# Nanobody Swaps Against the Anti-Sigma F Factor Antagonist

The target was the anti-sigma F factor antagonist from Eubacteriales.

Target sequence: MELDLEIRQDTLIVRPQGELDLGVADLLRHTLEDYLNRYNVRHLVLNLSRVTFIDSSCLGVILGRYKRLAREGGKVSLVGLQPHVHRICELSGLFQVMGEYSTEEEAIARAG

Starting nanobody, numbered sequentially: QVQLQESGGGLVQPGGSLRLSCAASGSTSGILLMGWYRQAPGKQRELVAAINSDGDTDYADSVKGRFTISRDNAKNTVYLQMNSLKPEDTAVYYCTALSWDDDNPYWGQGTQVTVSS

All structures and outcomes here were computed, so the affinities are predictions rather than measurements.

## N to D at position 104

Binder N104, in CDR3, only grazed target R29. With D there, predicted affinity was neither raised nor lowered relative to the starting design, which remained the reference. D104 formed a salt bridge with R29, but hydrogen bonds to target S56 and S57 disappeared elsewhere, perhaps cancelling the gain.

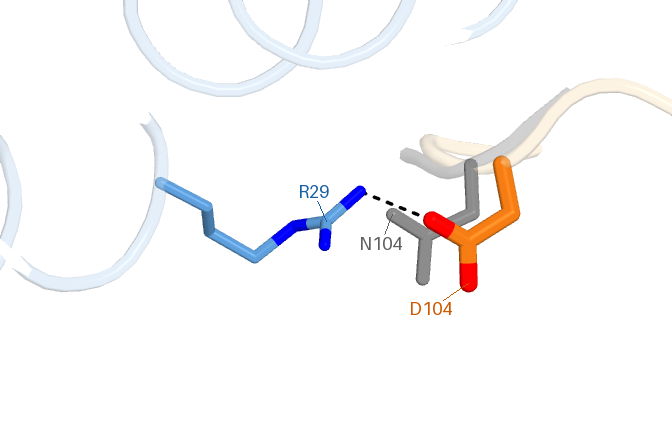
N to D at position 104 near target R29, with the old side chain gray, the new one orange and target residues blue. The close-ups each come from a single predicted structure, whose polar contacts are dashed; the text goes by what most predictions agree on, which may be fewer bonds.

## W to L at position 100

Binder W100, in CDR3, lay against target L63, Y66 and V97, and its backbone hydrogen-bonded to K67. The L candidate was a weaker predicted binder than the reference. It kept the backbone bond and the L63 contact but lost Y66 and V97, suggesting that this hydrophobic patch needed a broad side chain.

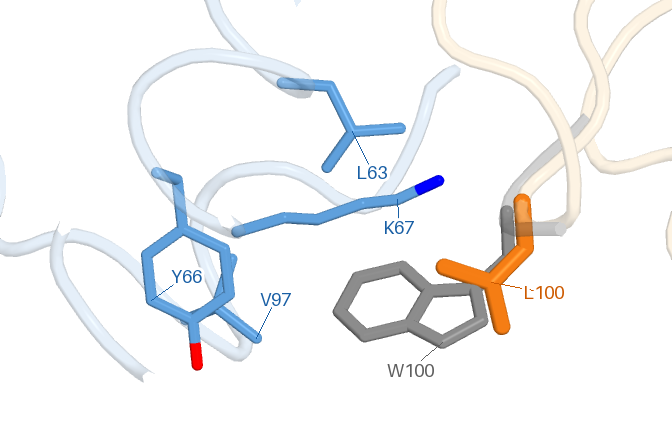
W to L at position 100, with target L63, Y66, K67 and V97.

## L to Q at position 98

Binder L98, also in CDR3, rested on target L59. Swapping in Q probably left the nanobody binding less tightly. No reliable complex emerged, so new contacts could not be read, although a polar amide would plausibly suit a leucine neighbor poorly.

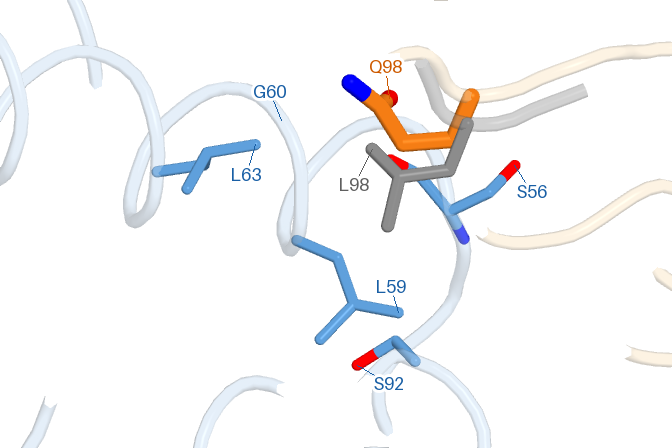
L to Q at position 98, with target S56, L59, G60, L63 and S92.

## D to K at position 56

Binder D56, in CDR2, brushed target R87 and L91. When K was introduced, the modelled complex was tighter, and this candidate became the reference. K56 made only faint contact with L91, so the contacts did not explain the gain.

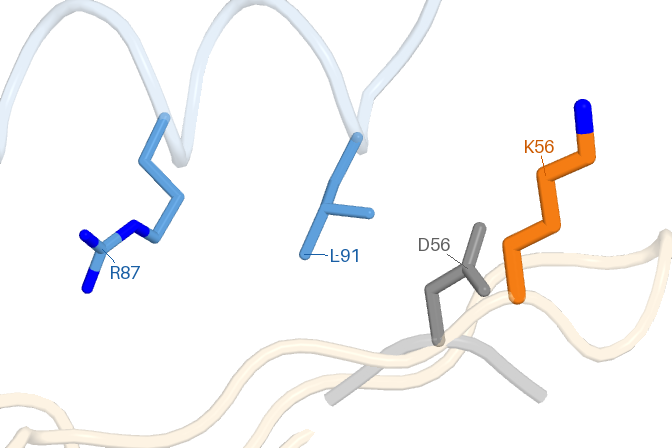
D to K at position 56, with target R87 and L91.

## D to Q at position 58

Binder D58, in CDR2, lay against target R87 and L91 and formed a salt bridge with R87. The swap to Q left predicted affinity about level, and the reference stood. Q58 kept both neighbors without the salt bridge, so that charge pair apparently contributed little.

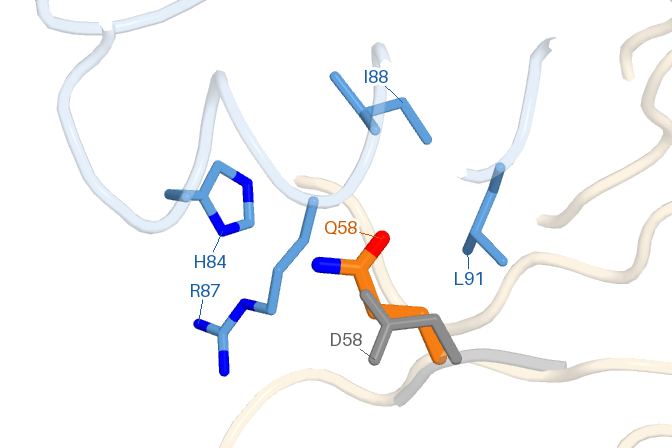
D to Q at position 58, with target H84, R87, I88 and L91.

## N to F at position 52

Binder N52, in CDR2, hydrogen-bonded to the backbone of target L91. The F candidate was a far weaker predicted binder, with no trustworthy placement on the target. A phenyl ring cannot make that bond and may also have been too bulky.

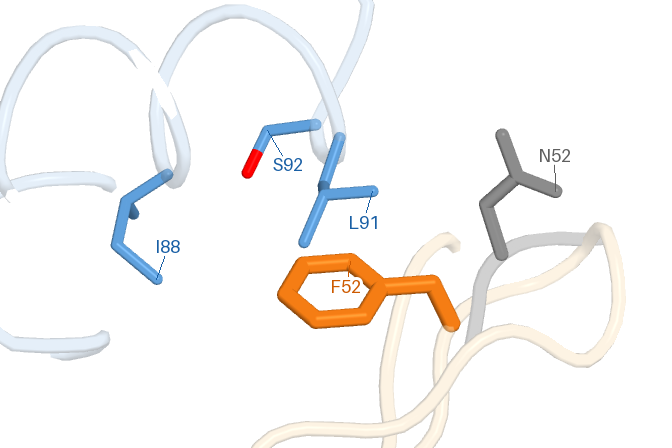
N to F at position 52, with target I88, L91 and S92.

## P to L at position 105

Binder P105, in CDR3, sat against target S56 and S57. L probably made binding tighter, and the swap was carried forward.

L105 touched the same serines, but the surroundings shifted. In the binder framework, Y37 gained hydrogen bonds to target D55 and the S57 backbone, and R45 met target L22. Contacts with target I88, F53 and E19 were lost. Removing proline's backbone constraint may have let the nanobody settle differently.

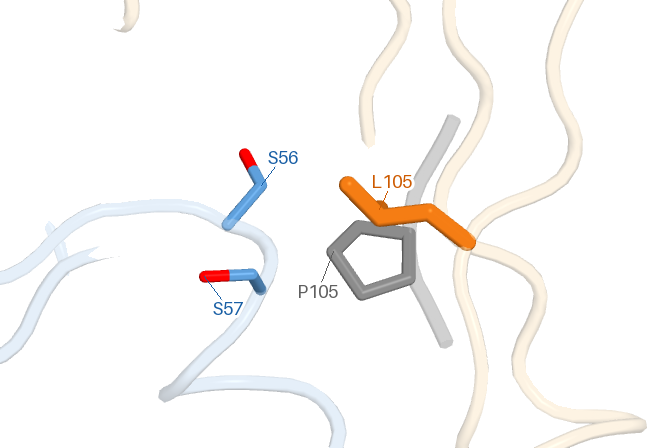
P to L at position 105, with target S56 and S57.

## L to I at position 98

In the new reference, binder L98 only skimmed target S56, L59 and G60. With I introduced, the predicted complex was far weaker and had no dependable arrangement. Isoleucine matches leucine in size but branches nearer the backbone, so shape probably mattered even at this light contact.

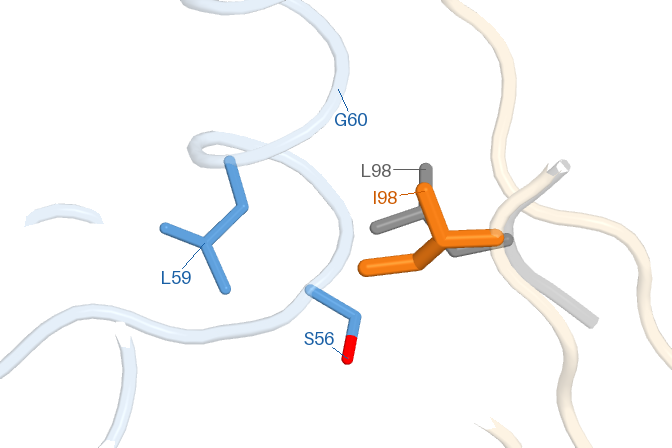
L to I at position 98, with target S56, L59 and G60.

## L to V at position 98

This candidate put the smaller V in place of binder L98, beside target S56, L59 and G60. Predicted affinity fell steeply. V98 leaned on S56, while hydrogen bonds to target H84 and R29 vanished elsewhere. Like isoleucine, valine branches early, which may have disturbed the loop's fit.

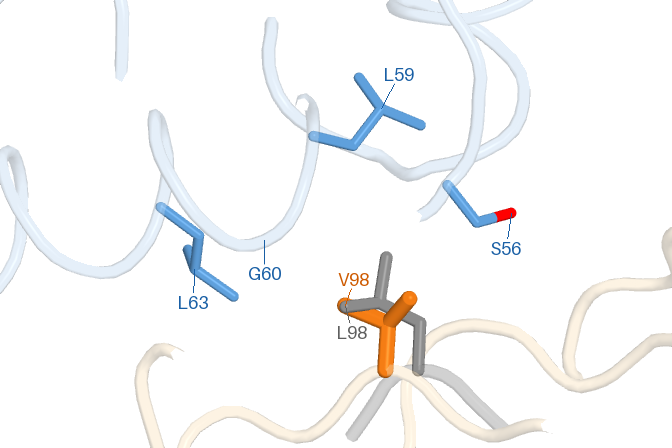
L to V at position 98, with target S56, L59, G60 and L63.

## L to V at position 33

Binder L33, in CDR1, contacted target L91 and S92. The V candidate was a weaker predicted binder than the reference. It retained both neighbors, but hydrogen bonds to target H84, R29 and the S57 backbone were lost elsewhere. The shorter side chain may have changed how the whole nanobody sat.

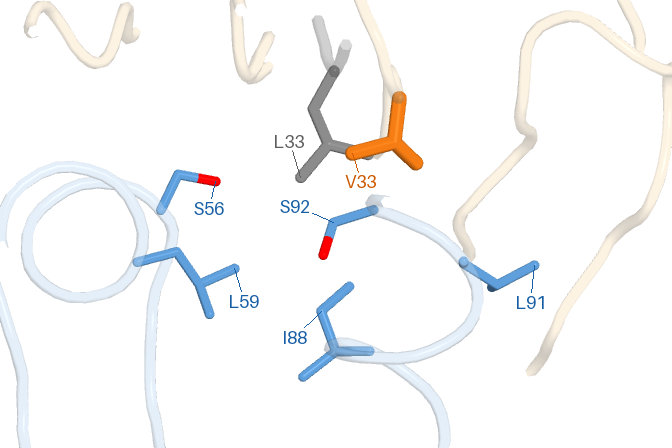
L to V at position 33, with target S56, L59, I88, L91 and S92.

## L to F at position 98

Here an aromatic F replaced binder L98 and its light contacts with target S56, L59 and G60. Binding was probably much less tight, and the modelling gave no credible complex. Polar, early-branching and aromatic replacements had all fared worse, pointing to a need for leucine's particular shape.

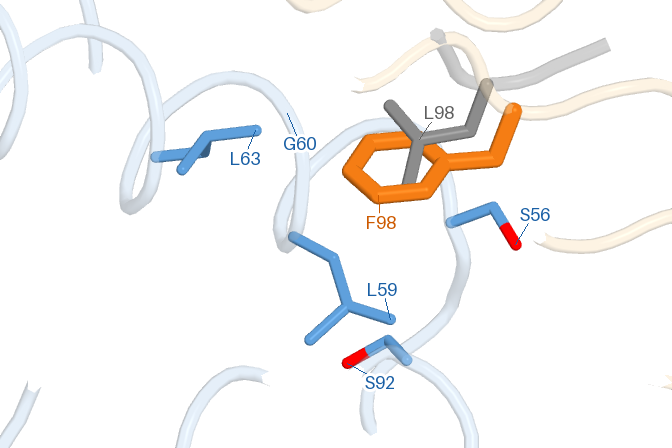
L to F at position 98, with target S56, L59, G60, L63 and S92.

## N to D at position 52

Binder N52 touched target L91 and hydrogen-bonded to its backbone. When D was introduced, the computed complex was far weaker. D52 still touched L91, but the bond was gone. Asparagine can donate a hydrogen bond, whereas neither charged aspartate nor phenylalanine can, which would account for both results at this position.

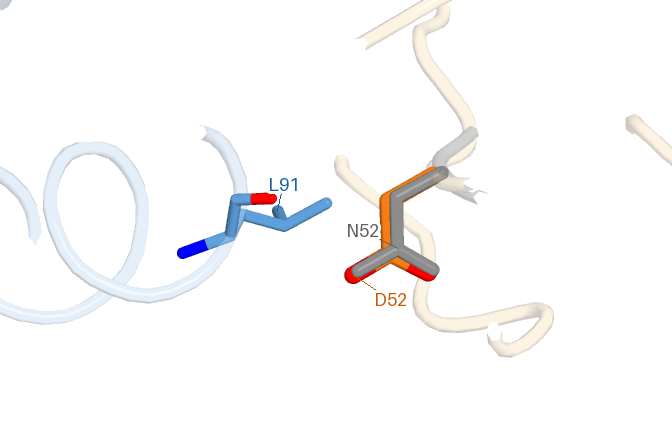
N to D at position 52, with target L91.

## L to Q at position 105

Binder L105 lay against target S56 and S57. Swapping it for Q lowered predicted affinity. Q105 kept those contacts and added a hydrogen bond to the S57 backbone, and the binder regained contacts with target R87, I88 and L91. However, binder Y37 lost its bonds to target D55 and S57, and binder D58 its bond to target H84. Leucine may have supported this network better than either glutamine or proline.

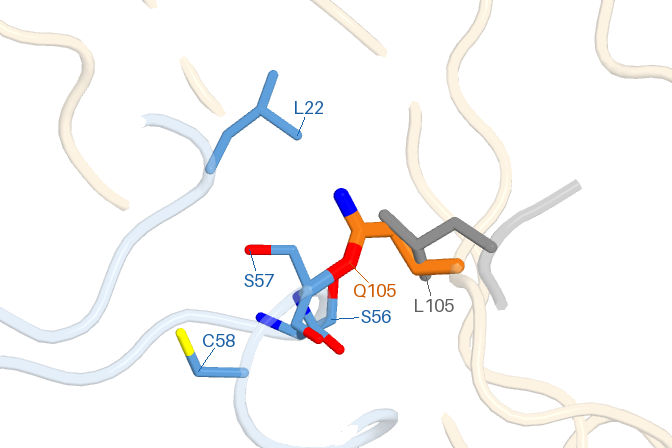
L to Q at position 105, with target L22, S56, S57 and C58.

## D to Q at position 58, with L105 present

Binder D58 now hydrogen-bonded to target H84 and touched I88. The Q candidate was a stronger predicted binder and became the reference.

Q58 kept I88 and bonded instead to the backbone of target I54. Elsewhere, binder L47 met target F53, binder T57 bonded through its backbone to target R87, and binder D103 met target G60. The same swap had been neutral before L105 arrived, so the shifted interface probably brought a new partner within glutamine's reach.

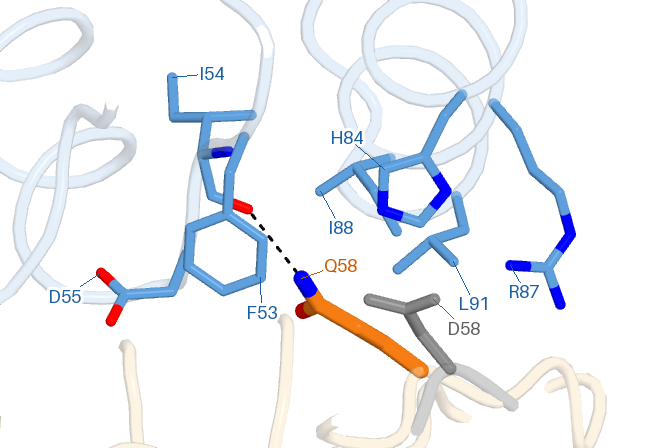
D to Q at position 58, with target F53, I54, D55, H84, R87, I88 and L91.

## L to F at position 33

Binder L33 still rested on target L91 and S92. F probably left the nanobody binding far less tightly. The ring kept S92 but traded L91 for target S56 and L59. Binder L98 moved closer to the target, while contacts with target F53, D55 and R87 were lost. Since smaller V had also fared worse, the site seemed sensitive to size in both directions.

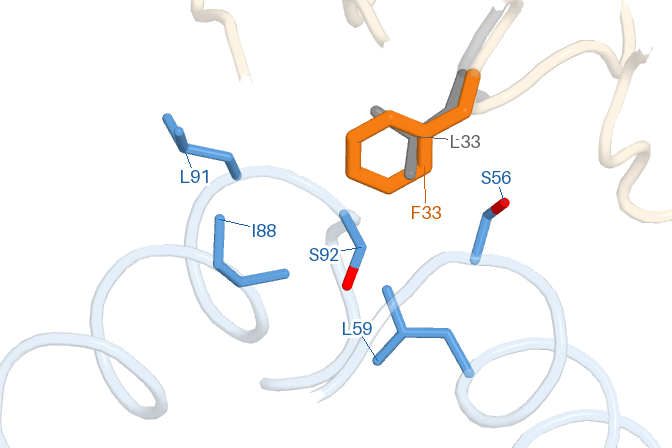
L to F at position 33, with target S56, L59, I88, L91 and S92.

## N to Y at position 104

Binder N104 by now hydrogen-bonded to target R29. With Y introduced, the predicted complex was tighter, and the swap was kept. Y104 lay against R29 in place of that bond. An aromatic face can pair favorably with arginine's flat, charged end, which may have helped here.

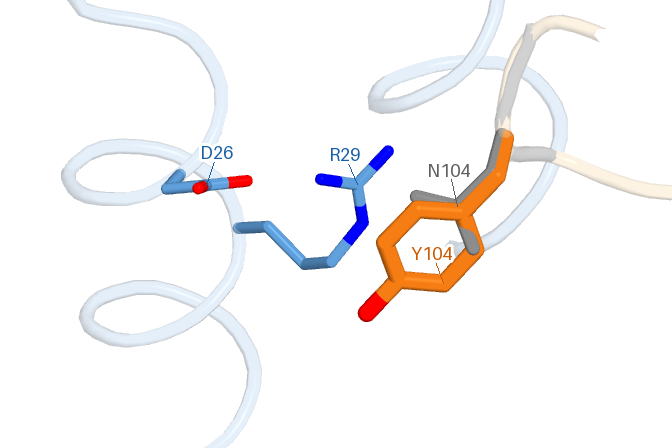
N to Y at position 104, with target D26 and R29.

## Q to I at position 58

Binder Q58 touched target I88 and bonded to the I54 backbone. Swapping in I sharply lowered predicted affinity. I58 contacted target R87, I88 and L91 but could not form a side-chain hydrogen bond. Both D and Q had found polar partners here, and extra nonpolar contact apparently could not compensate.

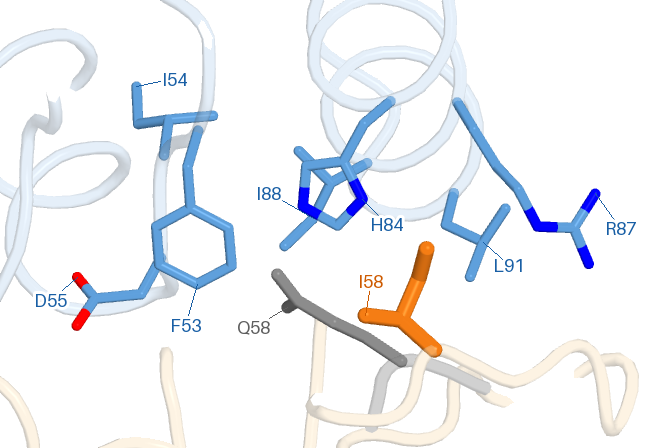
Q to I at position 58, with target F53, I54, D55, H84, R87, I88 and L91.

## Y to F at position 104

Binder Y104 lay against target R29, and the swap to F removed only its hydroxyl. This candidate was a far weaker predicted binder, with F104 scarcely reaching R29. A ring alone was thus insufficient. The hydroxyl may have helped position it, though the contacts showed no hydrogen bond to confirm this.

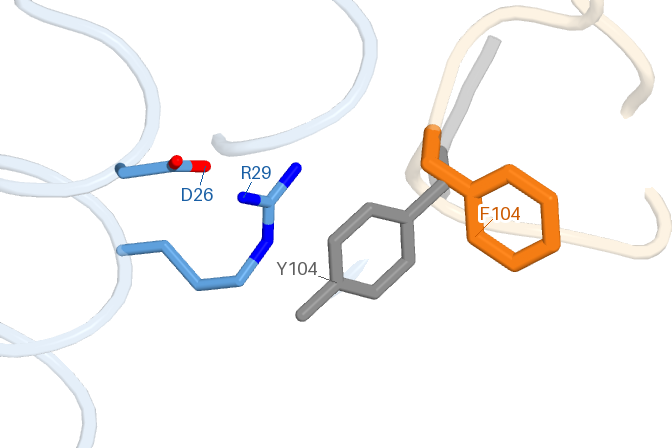
Y to F at position 104, with target D26 and R29.

## The final design

The best design overall carried four swaps: D to K at position 56, Q replacing D at 58, Y replacing N at 104 and L replacing P at 105. It was predicted to bind far more strongly than the starting nanobody, with a confidently modelled interface.

Final sequence: QVQLQESGGGLVQPGGSLRLSCAASGSTSGILLMGWYRQAPGKQRELVAAINSDGKTQYADSVKGRFTISRDNAKNTVYLQMNSLKPEDTAVYYCTALSWDDDYLYWGQGTQVTVSS

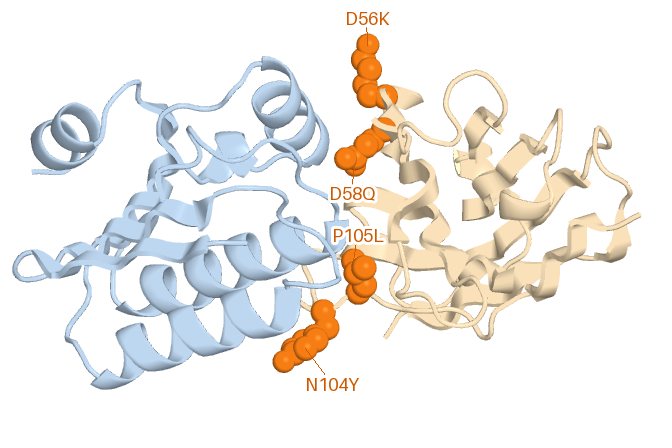
The whole final complex, with the target pale blue, the binder pale orange and side chains that differ from the start as orange spheres.

## What the target wants from a binder

The predictions favored closely fitted hydrophobic side chains against the target's helices: binder W100 across target L63, Y66 and V97, binder L98 beside target L59, and binder L33 against target L91 and S92. Binder L105 was preferred over P or Q beside target S56 and S57.

They also favored hydrogen bonds to the target backbone, from binder N52 to target L91 and, once L105 was present, from binder Q58 to target I54. Tyrosine at binder position 104 best suited target R29, and K outperformed D at binder position 56 for unclear reasons. Binder Y37 bonded to target D55 and S57, and binder D103 formed salt bridges with target R29 and R65, but neither position was varied.

The predictions disfavored shrinking binder W100, reshaping L33 or L98, removing the hydrogen-bond donor at 52, and placing purely nonpolar side chains at 58 or 104. Seemingly conservative swaps, including L to I, N to D at 52 and Y to F, were among the most costly.